Nanobody variants against a HEPN domain-containing protein

The starting design is a 115-residue nanobody, and the modelling finds no convincing way to seat it on its target, a HEPN domain-containing protein. All structures and binding effects here are computed rather than measured, reflecting how a structure prediction model judges the interface.

Target sequence: MSPALQKLLEERKIMRIRRDPALVAKEVAAAKADLKDAKESLALKKSKWATIQGYYAMFHSARALLHEKGFREKSHHALLVAVRELYASEIERSLMQEFEHGMYLRQEADYGLKFSERGAQDVIETAEKMLERTKAVLKLK

Starting nanobody: QLQLVESGGGLVQAGGSMRLSCAASRNIDDYIVGWHRQAPGKQRELVAKIMVFSTRYADSVKGRFTISRDNTKNTVYLQMNSLKVEDTAVYYCAAGKFFSPPEYWGQGTQVTVSS

Predicted structure:
């Protein structure tokens, strides 16, 4: 177990849970739904909402991966770190950096009132990559 | 309660370098830490931010400033190179979690760049 993952457990920022394929499936379904909604919002030029929805598509993809390993996160930071540590061989570091950028863009869209059509497009592209990588890791069609 | 203390400010000539330190009173591994500055008569602005995997910089400082952290010392640094008179400001360290405004601020350190 990596030092970073062990620290998250010791500080109770992630928790061990019983692995449940139904919970994994629920998160994947939520990711698909949020991605679809994000694309529809972008097509309507609702860049703020598209950014937020696209981020949550990433979030649910990441949660599916975490639940597959028998963990649950207590924060978005813990989710980010735990997925990186658990899937270092399956998910490129650059994609994890894109996920973190998506968190930043969502924060700016929601709390900073700063958003753009290009930012929303970037978030949606990353959400697509994350969902496809998640389905591949979980061996889903 | 997290306490943040900046140090390293002072007077420097244009073209010079300076390193600011932000010492935290406890572990900051899961905090997003940023440097902000406020020049006389101006609004406070973000200068640099260090997150888990990445850093971000204001356009005005890209290529000249570098933010870094040493979690074993609970300290964040701002290396400032090629300083300009326009960089003159009070520099503040700030820390917070994702999806919230910074919760904790230092008292600030003055940086003065003379021509």
């Amino acid at each position: 177990m990596s030092p970073a993952l062990q620290k998250l457990l010791e500080e109770r920022k992630i928790m061990r849970i019983r692995r449940d394929p139904a919970l994994v499936a629920k998160e994947v379904a939520a990711a698909k739904a949020d991605l679809k909604d994000a694309k529809e919002s972008l097509a309507l030029k609702k860049s703020k909402w598209a950014t937020i929805q696209g981020y949550y598509a990433m979030f649910h993809s990441a949660r599916a991966l975490l639940h597959e390993k028998g963990f649950r996160e207590k924060s978005h930071h813990a989710l980010l770190v735990a997925v990186r540590e658990l899937y270092a061989s399956e998910i490129e570091r650059s994609l994890m950096q894109e996920f973190e950028h998506g968190m930043y863009l969502r924060q700016e869209a929601d709390y900073g009132l700063k958003f753009s059509e290009r930012g929303a497009q970037d978030v949606i592209e990353t959400a697509e990559k994350m969902l496809e990588r998640t389905k591949a890791v979980l061996k889903l069609k | 309660q997290l306490q943040l203390v900046e140090s390293g400010g002072g007077l420097v000539q244009a073209g010079g370098s300076m390193r600011l330190s932000c010492a935290a009173s406890r572990n900051i591994d899961d905090y997003i830490v940023g440097w902000h500055r406020q020049a006389p008569g101006k609004q406070r602005e973000l200068v640099a931010k260090i997150m888990v995997f990445s850093t971000r910089y204001a356009d005005s400082v890209k290529g000249r400033f570098t933010i870094s952290r040493d979690n074993t010392k609970n300290t964040v640094y701002l290396q400032m190179n090629s300083l300009k008179v326009e960089d003159t400001a009070v520099y503040y360290c700030a820390a917070g979690k994702f999806f919230s405004p910074p919760e904790y601020w230092g008292q600030g350190t003055q940086v003065t760049v003379s021509s």

Numbering runs sequentially along each chain, not by an antibody scheme. Every mutation is in the binder, and each mutant is built on and compared with the best design so far, called the reference.

Relative to the starting design, Arg56Ile in CDR2 is predicted to bind far better. The nanobody now takes up a defined position, with Ile56 resting against target Tyr104. A compact hydrocarbon side chain plausibly suits that aromatic ring better than a long, charged one that is costly to take out of water, though there are no reliable arginine contacts to compare. This mutant becomes the reference.

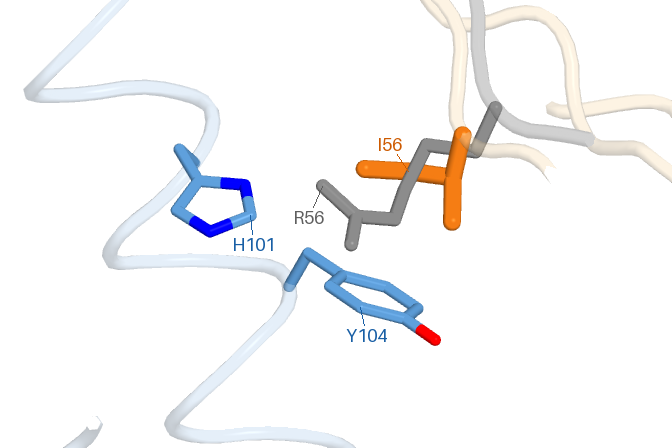
Arg56Ile beside target His101 and Tyr104, with the old side chain in gray, the new one in orange and target residues in blue. In every panel, a dashed line is a polar contact in that particular model; the text counts only contacts that most of the models share.

The binder with Asp30Gln in CDR1 and Ile56Tyr in CDR2 is expected to bind much less avidly than the reference. Asp30 forms a salt bridge with target Lys13 and leans on target His77, and Ile56 covers target Tyr104, whereas the mutant cannot be placed with confidence. Losing the charge could be responsible, as could the bulkier ring at 56, and the pair cannot be separated. Neither mutation is kept.

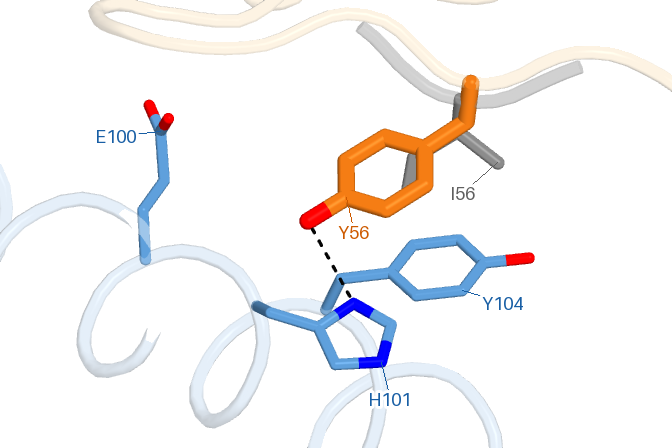
Ile56Tyr with target Glu100, His101 and Tyr104.

The binding prediction for Val52Asn, in CDR2, is essentially no change. Valine lies against target His77 and Leu80 and makes a backbone hydrogen bond to target Glu100. Asparagine keeps that bond and exchanges the packing for hydrogen bonds to His77 and Glu100. Elsewhere, binder Phe98 picks up target Tyr104, binder Asp30 comes near the like charge of target Glu11, and binder Ser100 loses its backbone hydrogen bond to target Gln107. The gains and costs seem to cancel, and the reference keeps its valine.

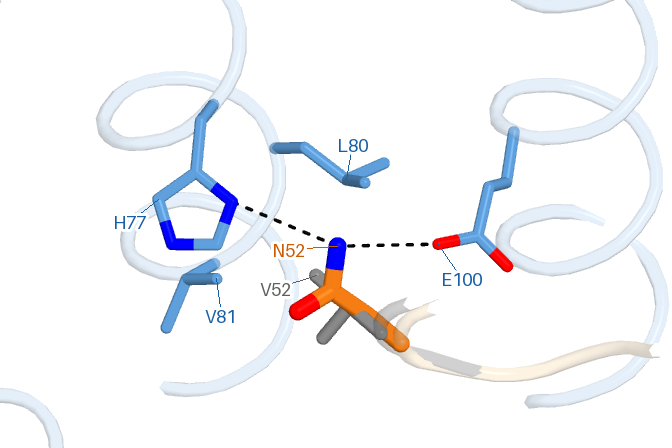
Val52Asn among target His77, Leu80, Val81 and Glu100.

Ser100Ile, placed in CDR3 of the reference, leaves predicted binding about where it was. The serine has a backbone hydrogen bond to target Gln107, which the isoleucine merely grazes. That suggests the bond contributes little and the added hydrocarbon finds little to cover. The mutation is not carried forward.

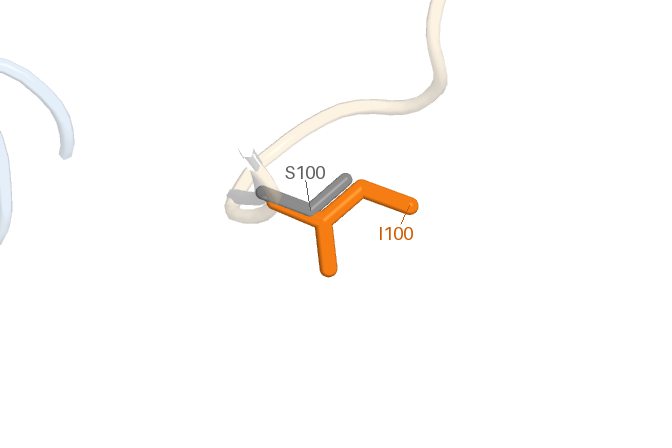
Ser100Ile, with no target residue near enough to be drawn.

Compared with the reference, Phe98Lys in CDR3 is predicted to bind far worse. The phenyl ring sits against target His77, Leu80, Glu100 and Met103, and with lysine the complex has no dependable arrangement. One might expect lysine to pair with Glu100, but a nearby carboxylate apparently cannot compensate for losing the ring and bringing a charge up against leucine and methionine. Phe98 stays.

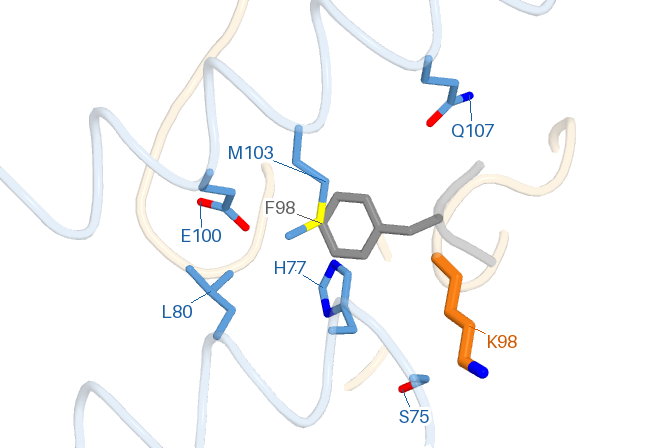
Phe98Lys with target Ser75, His77, Leu80, Glu100, Met103 and Gln107.

With Phe53Trp and Ser54Val together in CDR2, the binder is expected to hold the target more avidly than the reference. Phe53 contacts target Leu80, Arg84, Met96 and Glu100. The larger indole keeps these and extends over target Gln97, giving up a backbone hydrogen bond there while retaining the one to Glu100. At 54, valine also keeps a backbone bond to Glu100 and replaces serine's side-chain hydrogen bond with packing against target Glu100 and His101. Binder Val52 loses contact with target His77. Broader coverage of this helical surface is a reasonable explanation, though neither mutation can be credited alone. Both enter the reference.

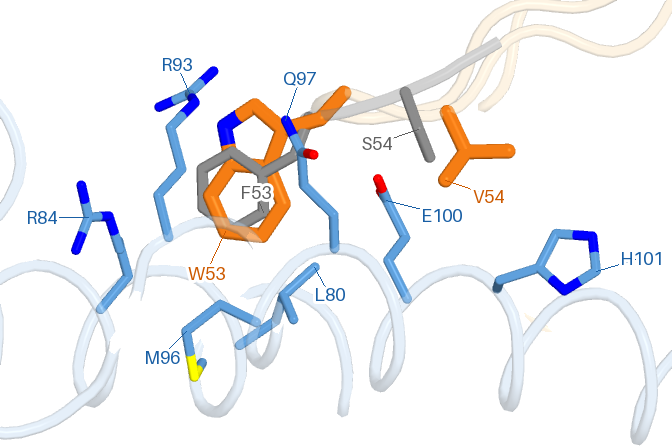
Phe53Trp and Ser54Val with target Leu80, Arg84, Arg93, Met96, Gln97, Glu100 and His101.

For Phe99Thr in CDR3, the computed call is a loss of binding. Phe99 nestles among target Tyr55, His76, Met103, Arg106 and Gln107, with a backbone hydrogen bond to Gln107. Threonine retains only the Gln107 contacts, and instead touches target Tyr104 and hydrogen-bonds to target Glu108. Its binder neighbour Phe98 also comes away from target His77 and Met103. The ring at 99 therefore seems both to fill its own site and to position the loop, and it is retained.

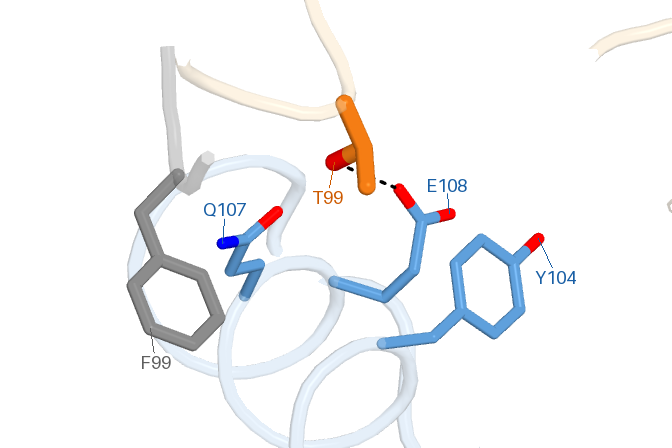
Phe99Thr with target Tyr104, Gln107 and Glu108, the old binder superimposed on the new pose.

Trp53Asn and Ile56Trp, introduced together into CDR2, shift predicted binding unfavorably. Asn53 hydrogen-bonds to target Glu100 through backbone and side chain, but the indole's packing across target Leu80, Arg84, Met96, Gln97 and Glu100 is gone. Trp56, for all its size, only brushes target Tyr104 and Lys114, where isoleucine sat properly on Tyr104. In CDR1, binder Asn27 gains a hydrogen bond to target Lys13, while binder Asp29 approaches the like-charged target Glu11 and swaps its backbone bond to target His77 for packing. Binder Asp30 and Met51 lose their packing on target His77 and Glu100, respectively. Lost packing at either mutated site could explain the result, and the reference stands.

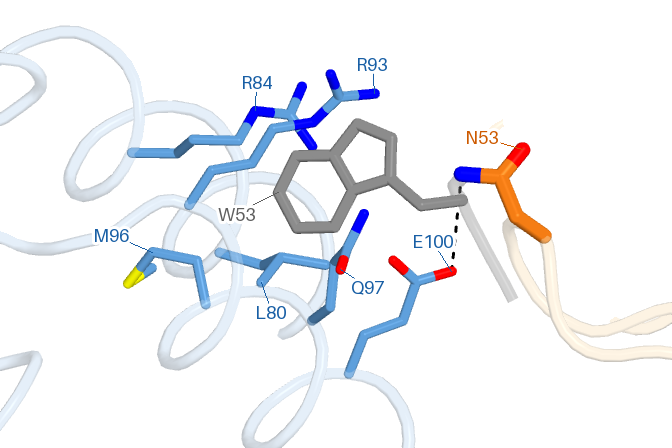
Trp53Asn with target Leu80, Arg84, Arg93, Met96, Gln97 and Glu100.

Relative to the reference, Pro101Phe in CDR3 is predicted to bind worse. The proline has no persistent contact with the target. Phe101 acquires a backbone hydrogen bond to target Gln107, while binder Phe99 loses its own to that residue. Since proline restricts the backbone, it may help by holding the loop in a shape that presents Phe99 well. The mutant is set aside.

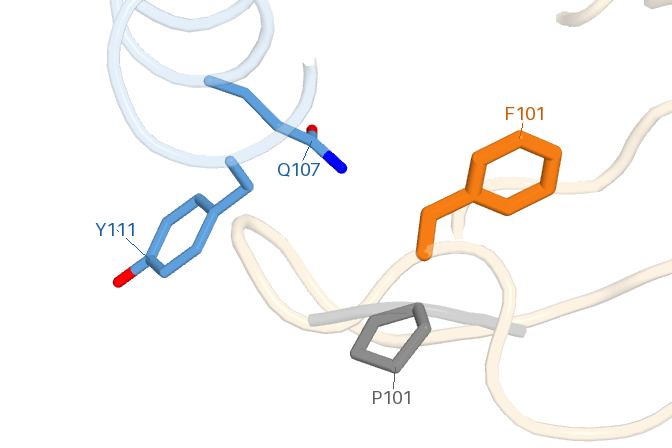
Pro101Phe with target Gln107 and Tyr111.

The binder with Pro101Asn is expected to bind far less avidly than the reference. Although the proline has no stable target contact to lose, the model can no longer settle on a placement. The contacts do not explain this, but a more flexible CDR3 would be consistent with it. Pro101 remains.

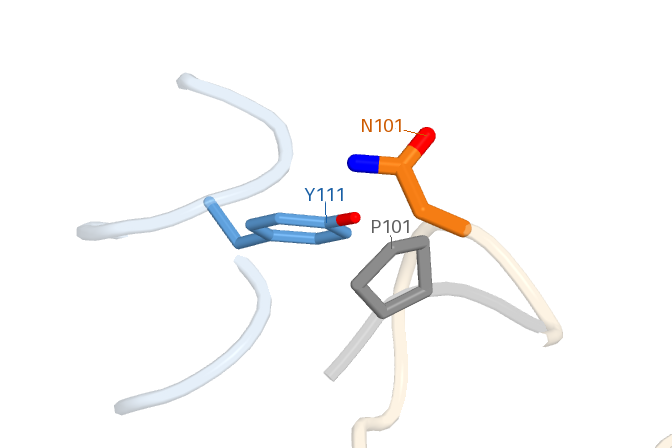
Pro101Asn near target Tyr111, the mutant overlaid on the reference pose.

The prediction for Phe99Tyr, in CDR3, is a large loss of binding. Tyrosine still meets target Tyr55, His76 and Arg106, but loses phenylalanine's packing on target Met103 and Gln107, and its backbone hydrogen bond moves from Gln107 to target Tyr111. The added hydroxyl presumably cannot be accommodated without displacing the ring. Taken with threonine, this suggests a site closely matched to a plain phenyl group, which the reference keeps.

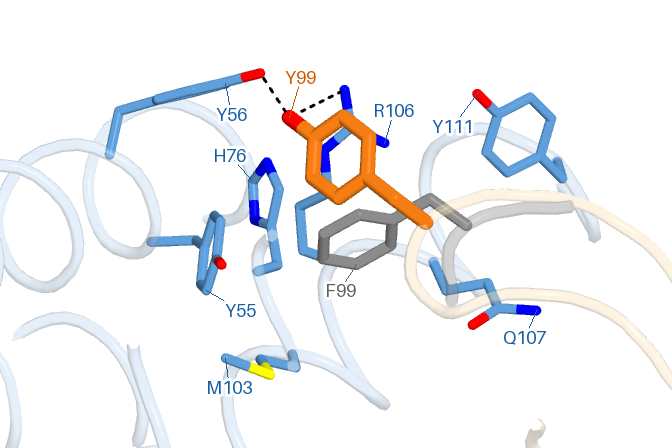
Phe99Tyr among target Tyr55, Tyr56, His76, Met103, Arg106, Gln107 and Tyr111.

Val52Thr, placed in CDR2 of the reference, shifts predicted binding favorably. In this background valine lies against target Leu80 and Val81. Threonine instead hydrogen-bonds to target His77 and Glu100, preserving the backbone bond to Glu100. Asparagine found those same partners without a gain, so hydrogen bonding alone is an incomplete explanation. Threonine may benefit from supplying it within valine's branched shape, although asparagine was tried before positions 53 and 54 changed. This mutant becomes the reference.

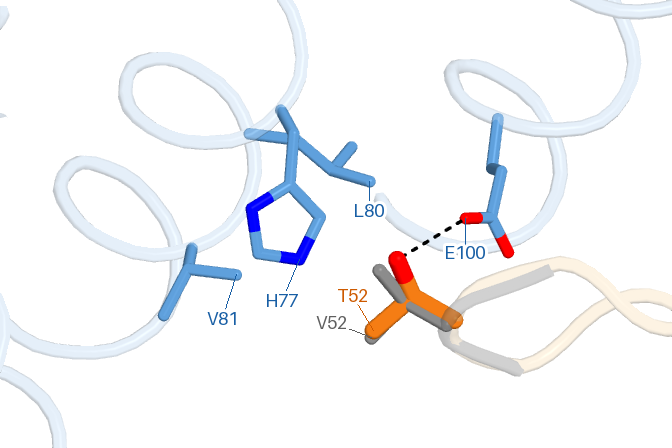
Val52Thr among target His77, Leu80, Val81 and Glu100.

Against this reference, Ile56Gly in CDR2 is predicted to bind worse. Isoleucine's packing on target Tyr104 dwindles to a glancing touch. Binder Val54 now reaches Tyr104 and binder Phe99 gains a backbone hydrogen bond to target Tyr111, apparently without making up the difference. This argues that isoleucine contributes something of its own, beyond being uncharged, and it stays.

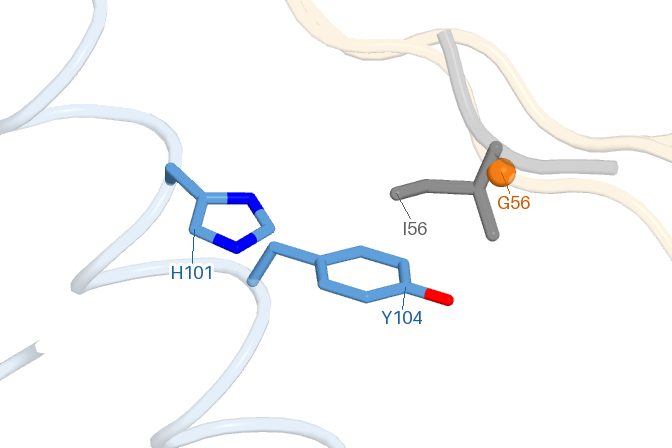
Ile56Gly beside target His101 and Tyr104.

With Pro101Tyr in CDR3, the binder is expected to bind much less avidly than the reference. A residue with no lasting target contact is replaced, and the mutant has no trustworthy docking geometry. Aromatic and small polar replacements have all fared worse in the predictions, which points toward proline's effect on the backbone, though the contacts do not say why tyrosine costs more than phenylalanine did. The reference is unchanged.

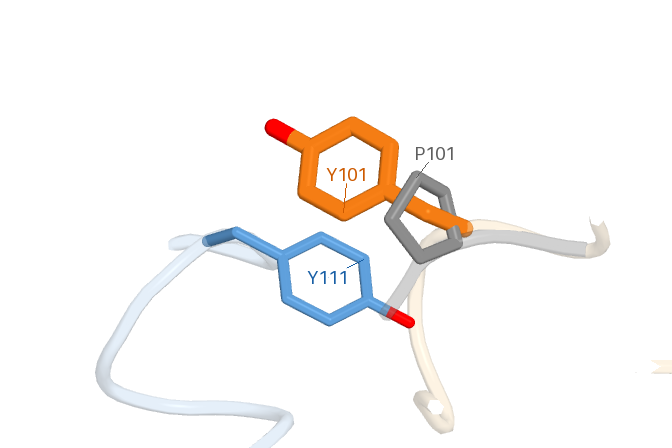
Pro101Tyr near target Tyr111, the mutant overlaid on the reference pose.

For Val54Thr in CDR2 combined with Phe98Trp in CDR3, the computed call is a loss of binding. Thr54 keeps the backbone bond to target Glu100 but trades valine's packing on target Glu100 and His101 for a side-chain hydrogen bond to Glu100. Trp98 retains phenylalanine's contacts with target Glu100 and Met103, leaves target His77, and reaches target Tyr104 and Gln107. Either the lost packing at 54 or the altered ring contacts at 98 could be responsible. Neither mutation is kept.

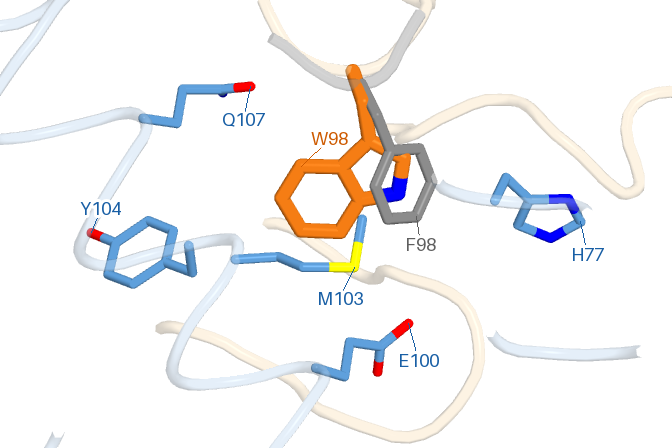
Phe98Trp with target His77, Glu100, Met103, Tyr104 and Gln107.

The best-ranked design of the series carries Val52Thr, Phe53Trp, Ser54Val and Arg56Ile. It has a confidently modelled interface and is predicted to bind far better than the start.

Final nanobody: QLQLVESGGGLVQAGGSMRLSCAASRNIDDYIVGWHRQAPGKQRELVAKIMTWVTIYADSVKGRFTISRDNTKNTVYLQMNSLKVEDTAVYYCAAGKFFSPPEYWGQGTQVTVSS

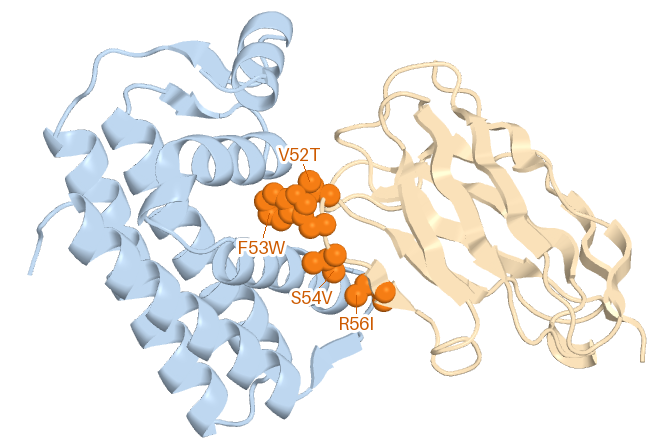
The whole final complex, with the target in pale blue, the binder in pale orange and side chains that differ from the start as orange spheres.

The predictions favor a binder that covers this mostly helical site with well-fitted nonpolar side chains, while the backbone of binder residues 52 to 54 hydrogen-bonds to target Glu100. In CDR2 they favor threonine at 52 between target His77 and Glu100, tryptophan and valine as a pair at 53 and 54, and isoleucine at 56 on target Tyr104, which binder Met51 also touches. In CDR3 they favor phenylalanine at 98 and 99 around target Met103, with proline at 101, while position 100 tolerates isoleucine without benefit. Binder Asp29 and Asp30 form salt bridges with target Lys7 and Lys13, though neither was tested alone. The predictions argue against arginine or glycine at 56, lysine at 98, a smaller or hydroxylated side chain at 99, and replacing Pro101 merely because it makes no steady contact.